Side-chain swaps in an antibody Fv directed at a molybdopterin synthase sulfur carrier subunit

The target was the sulfur carrier subunit of molybdopterin synthase from a bacterium of the FCB group. The site combined strand and loop residues with one helix arginine, and presented both hydrophobic and charged side chains.

Target sequence: MKLRVLFFAACREITGTRELEIEVADGSNVGDLRRDLGERFPALKRMGSALSAAVNADYCGDSVVLVEGDEVSFLPPVSGG

Starting antibody Fv: VH: EVQLVESGGGLIQPGGSLRLSCAASGLTFSNRAISWVRQAPGKGLEWVSVIFARDNTHYADSVKGRFTISRDNSKNTLYLQMNSLRAEDTAVYYCARFRSDFDSWGQGTLVTVSS VL: DIQMTQSPSSLSASVGDRVTITCQASQDILDALNWYQQKPGKAPKLLIYDATTLKTGVPSRFSGSGSGTDFTFTISSLQPEDIATYYCQQSFIRSRTFGQGTRLEIK

Computed backbone of the complex, before any changes:
Amino acid sequence: MKLRVLFFAACREITGTRELEIEVADGSNVGDLRRDLGERFPALKRMGSALSAAVNADYCGDSVVLVEGDEVSFLPPVSGG
Amino acid sequence: EVQLVESGGGLIQPGGSLRLSCAASGLTFSNRAISWVRQAPGKGLEWVSVIFARDNTHYADSVKGRFTISRDNSKNTLYLQMNSLRAEDTAVYYCARFRSDFDSWGQGTLVTVSS
Amino acid sequence: DIQMTQSPSSLSASVGDRVTITCQASQDILDALNWYQQKPGKAPKLLIYDATTLKTGVPSRFSGSGSGTDFTFTISSLQPEDIATYYCQQSFIRSRTFGQGTRLEIK
């Protein structure tokens, strides 16, 4: 299945793009996608659990199952102050 | 080229209902976030609603519970169902796709809510 | 909803002046901020996205800066064709809210 991944701020700098189309196995969840992206972009992997995810503009955990056409965002930590 | 055409605007009494449509060409709605934005005469832009690929939606507080955004992927068409209309809903309504390097706006359709 | 507060509401400046408009978000939106130009009777036109990136074809006199909650839009040398209303707009999460706008006029 094909997904759109959006990158913000530091994630955009790491990946060199604001948006990426990626193909993942059917039935993959956010955690699987995070792992696949971490293999492709080692600096994303190093951010680990500090990297938040959202599916279709809603924050989510890694267990959320993805479907074709989903828009997934990976967000670096927001500043508390 | 992407083209968005709004329709369904008109004059309606307070408390009435109206459905706006936005037809697209050169763009497929089924895998994109699409928004409604409105502008009251002489006023600023106000985001109204957005729909995403799984039909998950978000609404401005001013329209929650009264407006429903939806789409028909077979017709490549976006809808805004507006219920319990109020005078403050009077505006030109645009459909718009927000991509940072690609923005697309329609020409707008006027909704006037008055007695 | 994320509130976007623009300042000033209106501004008069002379051709050649540096113009600065600010926008403040009610929460951290990273760099997910756009700047639009709107001329009367026209749909808005995107100038800057991701807070600092000029859209292709936009003159280099336009610039944006900031991240987090505080953002700035600058016209380095105002031209007559820059007369418009300018809006900031966040595209962070859930909503796509706009600032109230800044009307720019020539003195």

Residues are numbered sequentially along each chain rather than by an antibody scheme, and binder residues are marked VH or VL. All structures and outcomes were computed, and none rests on a binding measurement. Each mutant was compared with the parent, the best design at that point.

The first mutant carried VL I93->W, in CDR-L3, where the isoleucine lay against target A57, Y59 and L75. It ranked worse than the parent. The tryptophan kept target A57 and Y59 and reached D58, but lost L75. Despite small gains elsewhere in the interface, the broad ring probably fitted this hydrophobic patch less well than the compact, branched isoleucine.

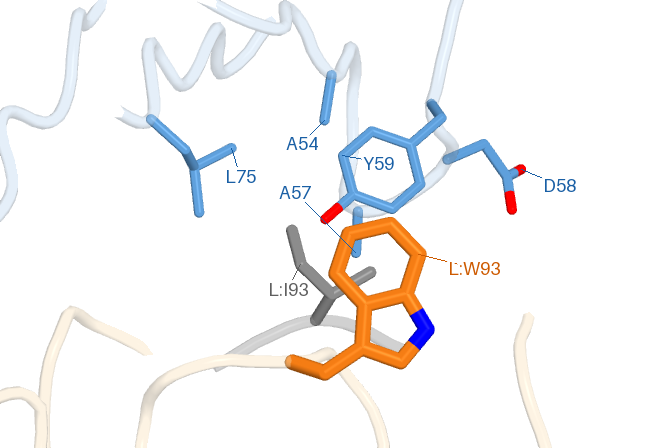
VL I93->W, with the old side chain in gray, the new one in orange and target A54, A57, D58, Y59 and L75 in blue. Only one of the repeated predictions is pictured each time, with dashes for its possible hydrogen bonds; the discussion ignores those that don't recur across predictions.

VH R54->K + VL I93->T changed the same isoleucine along with a CDR-H2 arginine, which formed a salt bridge with target D70, rested on V67 and hydrogen-bonded to the V65 backbone. This mutant came out far behind in the prediction and could not be placed reliably on the target. Lysine keeps the charge but lacks arginine's flat array of hydrogen-bond donors, while threonine offers less hydrophobic surface than isoleucine. Either loss could have contributed.

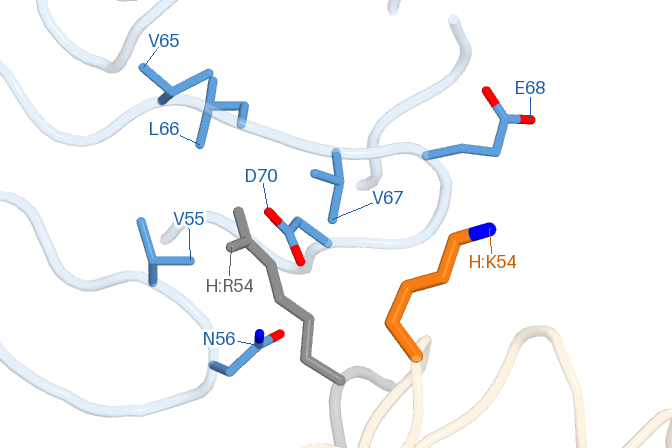
VH R54->K beside target V65, V67 and D70.

VL D28->R reversed the charge of a CDR-L1 residue that touched target V78 and S79 and hydrogen-bonded to the S79 backbone. The ranking was essentially unchanged. The arginine bonded to the backbone of target V78 instead, suggesting that one polar contact could replace another and that charge mattered little here.

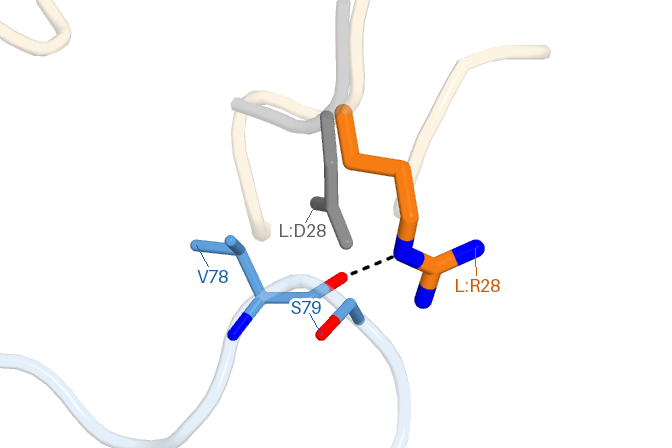
VL D28->R with target V78 and S79.

Nearby, VL L30->Y replaced a leucine nestled against target L75, P76 and V78. The mutant ranked worse. Tyrosine retained those partners, added target F8 and A9 and hydrogen-bonded to the P76 backbone, but VL D28 lost its bond to target S79 and VL D31 its packing against target A9. The larger ring may have made its contacts at the expense of its neighbors in the loop.

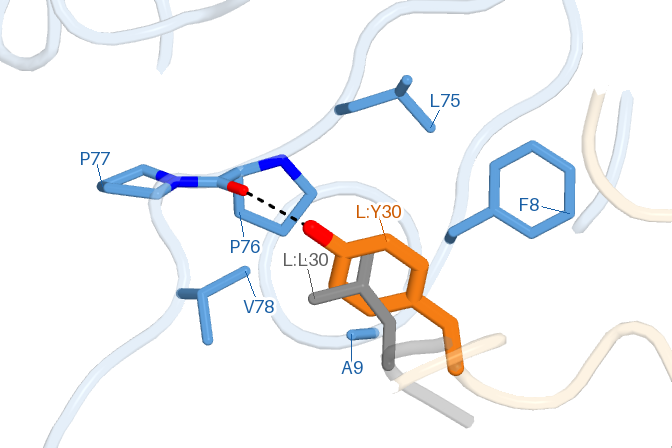
VL L30->Y among target F8, A9, L75, P76 and V78.

VL D31->A altered a CDR-L1 aspartate that paired with target R12, lay against A9 and hydrogen-bonded to the A9 backbone. This single swap fell far behind the parent, and no dependable binding geometry emerged. Alanine has no carboxylate to offer the arginine, so the aspartate's polar contacts were probably an anchor for the light chain.

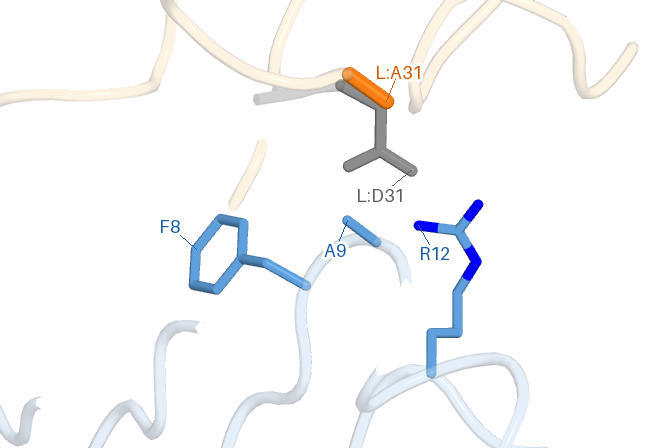
VL D31->A, overlaid on the parent's pose, with target F8, A9 and R12.

VH F52->T + VL D31->M combined another swap of that aspartate with one in CDR-H2, where the phenylalanine covered target N56 and A57. The pair ranked far worse, and its placement on the target was uncertain. Methionine is longer than alanine but equally uncharged, which fitted a need for the acid at VL 31, although loss of the aromatic ring may also have mattered.

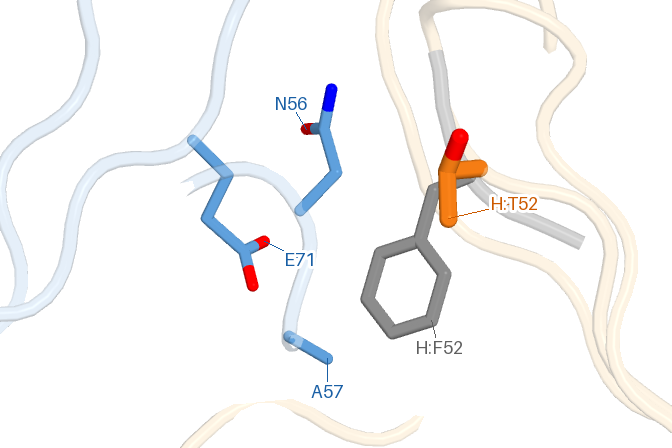
VH F52->T, overlaid on the parent's pose, with target N56, A57 and E71.

In VH N56->Y + VL I93->Q, the original CDR-H2 asparagine had hydrogen-bonded to the backbone of target N56, and the isoleucine had occupied the patch at target A57, Y59 and L75. The prediction put this mutant far behind, with no trustworthy complex from which to read contacts. A polar glutamine on a hydrophobic patch was a plausible cost, but its effect could not be separated from that of the bulky tyrosine.

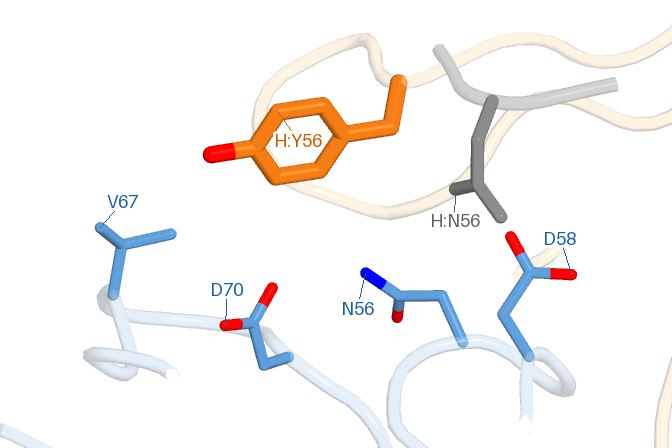
VH N56->Y near target N56, D58, V67 and D70.

VL D28->G + VL L30->T shortened the two CDR-L1 side chains that together contacted target L75, P76, V78 and S79. It ranked worse. Glycine only grazed target V78, threonine made marginal contact with target F8 and A9, and VH H58 lost its hydrogen bond to target D58. The smaller residues apparently left the target's C-terminal segment poorly covered.

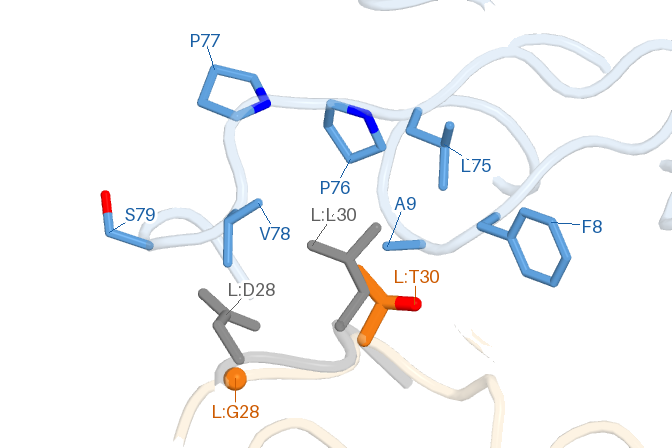
VL D28->G + VL L30->T with target F8, A9 and L75 through S79.

VH R54->V changed only the arginine that engaged target V65, V67 and D70. The mutant came out far behind and had no well-defined position on the target. Valine can supply neither a salt bridge nor a side-chain hydrogen bond, and it has much less reach. The arginine therefore looked like an anchor for the heavy chain.

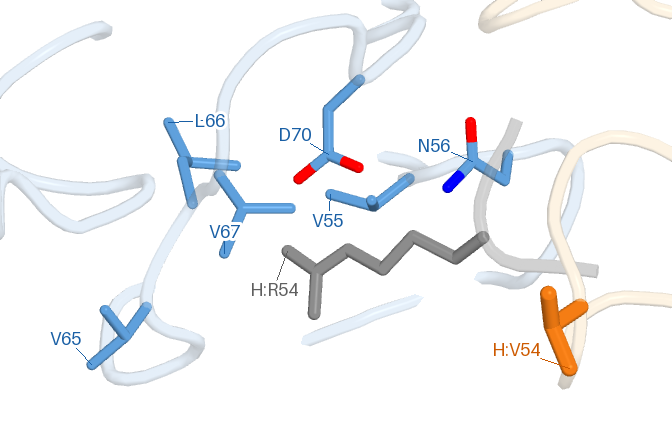
VH R54->V, overlaid on the parent's pose, with target V65, V67 and D70.

VH F52->Y + VL D50->Y replaced the phenylalanine over target N56 and A57 and a CDR-L2 aspartate that formed salt bridges with target R12 and R18. It ranked about level with the parent. VH Y52 kept the same packing, while VL Y50 lay against target F8 and R18 and hydrogen-bonded to R12 through its own backbone. Several heavy-chain hydrogen bonds also changed partners. The new packing may have offset the lost salt bridges.

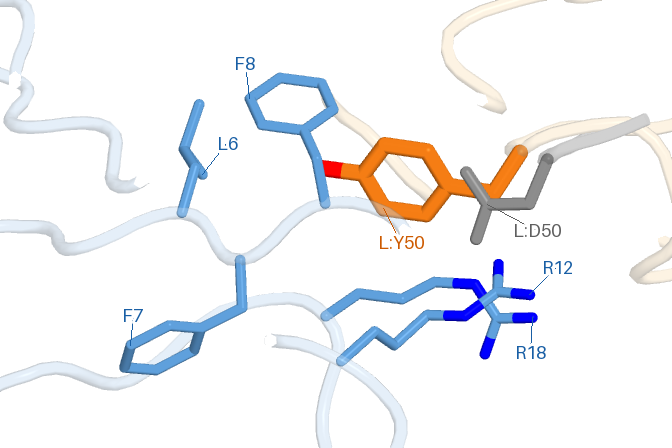
VL D50->Y beside target F8, R12 and R18.

VL I93->T was next made alone, at the isoleucine facing target A57, Y59 and L75. It ranked worse, and the modelled complex was too uncertain to assign contacts. Threonine is branched like isoleucine but smaller and more polar, so together with the tryptophan result this suggested a preference for a medium-sized hydrophobic side chain. The setback was milder than for VH R54->K + VL I93->T, implying that the lysine had carried a cost of its own.

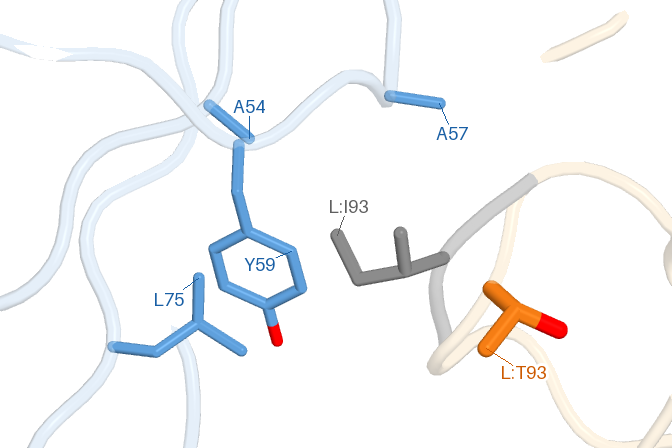
VL I93->T with target A54, A57, Y59 and L75.

VH N56->K + VH S100->P exchanged two hydrogen-bonding residues, the asparagine at the backbone of target N56 and a CDR-H3 serine at target R18. This mutant came out ahead and became the parent. The lysine lay along target N56 and formed a salt bridge with D58, and the proline rested against target R18. Hydrogen bonds from VH R54 to target V65 and from VH H58 to target D58 were lost. The new charge pair, a stiffer CDR-H3 or both could explain the gain, as neither swap was made alone.

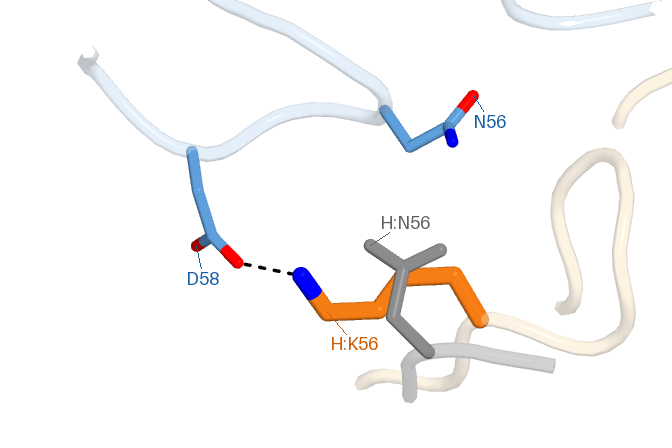
VH N56->K with target N56 and D58.

On this parent, VH A53->L + VL D50->W enlarged a CDR-H2 alanine that lightly brushed target N56 and G69, and the aspartate paired with target R12 and R18. The result ranked far worse, with no reliable arrangement of the complex. Since the mutant with tyrosine at VL 50 had held level, loss of charge alone was an unlikely explanation. Crowding by the leucine, the tryptophan or both seemed more plausible.

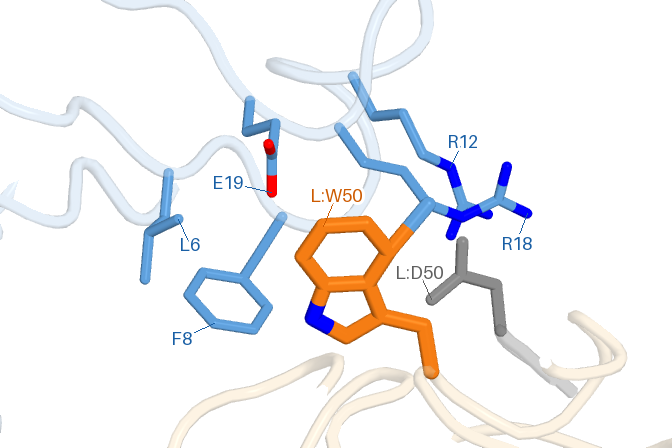
VL D50->W among target L6, F8, R12, R18 and E19.

VH F52->Y, now by itself, added a hydroxyl to the ring over target N56 and A57. It came out neither ahead nor behind, and the parent kept its phenylalanine. Tyrosine touched the same residues, suggesting that the ring did the work and the hydroxyl added little.

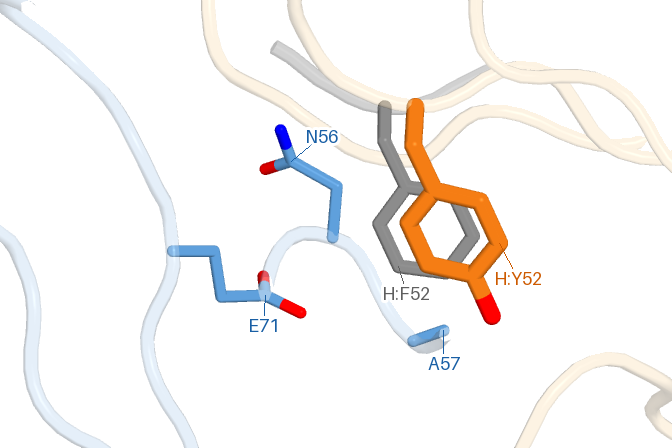
VH F52->Y beside target N56, A57 and E71.

VH R99->E reversed the charge of a CDR-H3 arginine that formed a salt bridge with target E19. The mutant ranked better, and the swap was carried forward. Glutamate paired with target R4 instead, although it sat near the like-charged target E19 and the backbone of VH N31 lost its hydrogen bond to target R4. Because VH R32 also lay close to target R4, an acid at VH 99 may have relieved a local excess of positive charge.

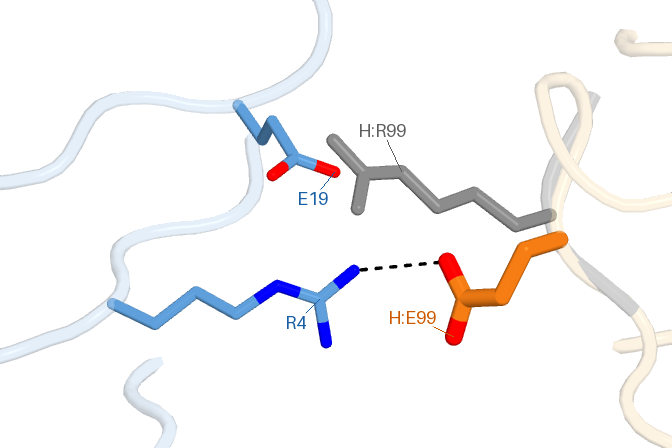
VH R99->E with target R4 and E19.

VL L30->T shortened the leucine that, in this parent, contacted target A9, L75, P76 and V78. It fell behind in the prediction. Threonine kept only target A9, probably lacking the reach and nonpolar surface to cover the rest. With tyrosine also ranking worse, leucine appeared well matched to the space available.

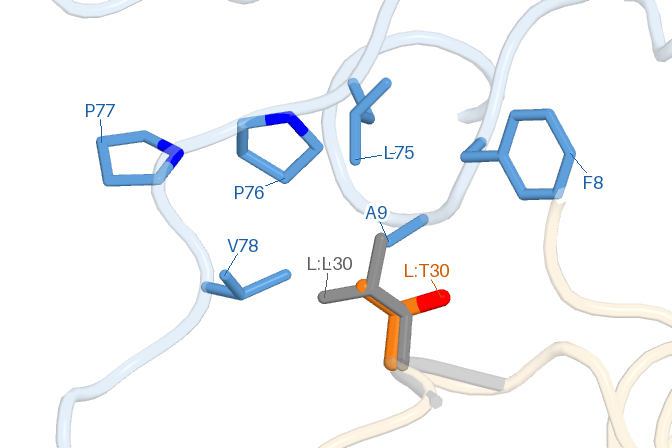
VL L30->T with target A9, L75, P76 and V78.

VL S91->W replaced a CDR-L3 serine that scarcely reached target F8. The mutant ranked better and took over as the parent. Tryptophan packed against target F8, probably filling space that serine had left open beside the aromatic ring. Elsewhere, VH F52 gained contact with target E71, and VH H58 and VL D31 gained hydrogen bonds to the target backbone at N56 and A9, respectively. VL L30 lost touch with target A9, as did VL I93 with target L75.

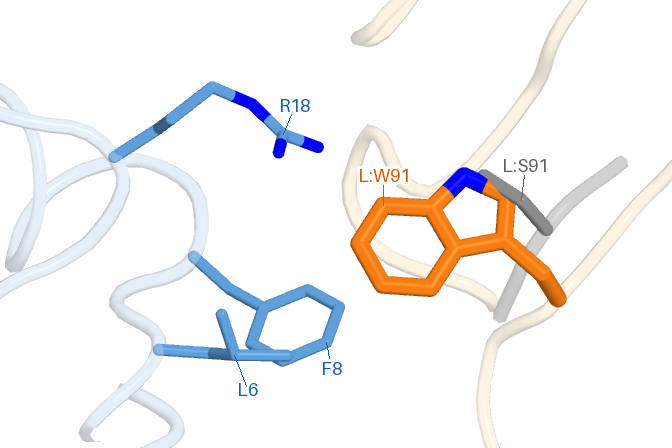
VL S91->W beside target L6, F8 and R18.

VL W91->G + VL I93->T changed both the tryptophan on target F8 and the isoleucine on target A57 and Y59. This mutant came out far behind. Glycine hardly met target F8, threonine held no consistent contact, and the backbone hydrogen bond between VL R94 and target A57 disappeared. Given the earlier single swaps at these positions, both changes probably helped loosen CDR-L3 from the target in the model.

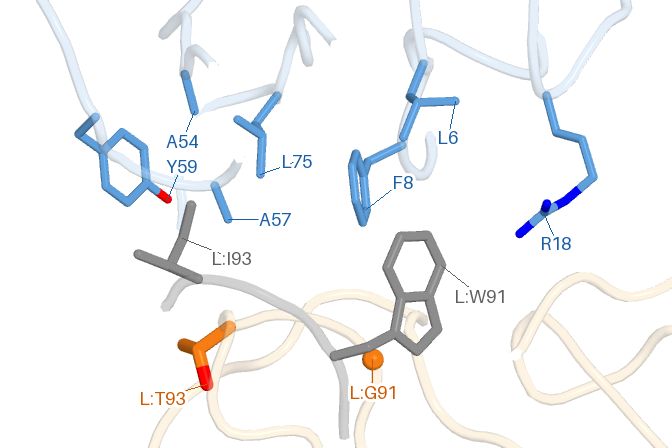
VL W91->G + VL I93->T with target F8, A57, Y59 and L75.

The best design overall carried VH N56->K + VH R99->E + VH S100->P + VL S91->W. It ranked far better than the starting Fv, and its interface was predicted with confidence.

Final design: VH: EVQLVESGGGLIQPGGSLRLSCAASGLTFSNRAISWVRQAPGKGLEWVSVIFARDKTHYADSVKGRFTISRDNSKNTLYLQMNSLRAEDTAVYYCARFEPDFDSWGQGTLVTVSS VL: DIQMTQSPSSLSASVGDRVTITCQASQDILDALNWYQQKPGKAPKLLIYDATTLKTGVPSRFSGSGSGTDFTFTISSLQPEDIATYYCQQWFIRSRTFGQGTRLEIK

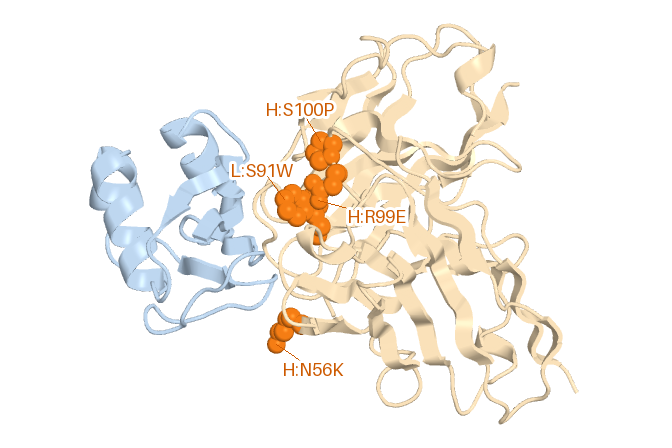
The whole final complex, with the target in pale blue, the binder in pale orange and the side chains that differ from the start as orange spheres.

Overall, the predictions favored a binder that covered the target's hydrophobic surface with closely fitted side chains. These were a large aromatic at VL 91 against target F8, leucine at VL 30 against target L75, P76 and V78, and isoleucine at VL 93 against target A57 and Y59. Either phenylalanine or tyrosine served at VH 52, over target N56 and A57.

Around this packing, the predictions favored complementary charges, above all arginine at VH 54 for target D70 and aspartate at VL 31 for target R12. Glutamate at VH 99 suited target R4, while lysine at VH 56 and proline at VH 100, facing target D58 and R18, were favored as a pair. VL 28 tolerated a charge reversal, and VL 50 appeared to accept tyrosine. The changes to avoid were replacing either charged anchor, making VL 30 or VL 93 smaller and more polar, putting a large ring at either of those positions, and adding bulk at VH 53 and VL 50 together.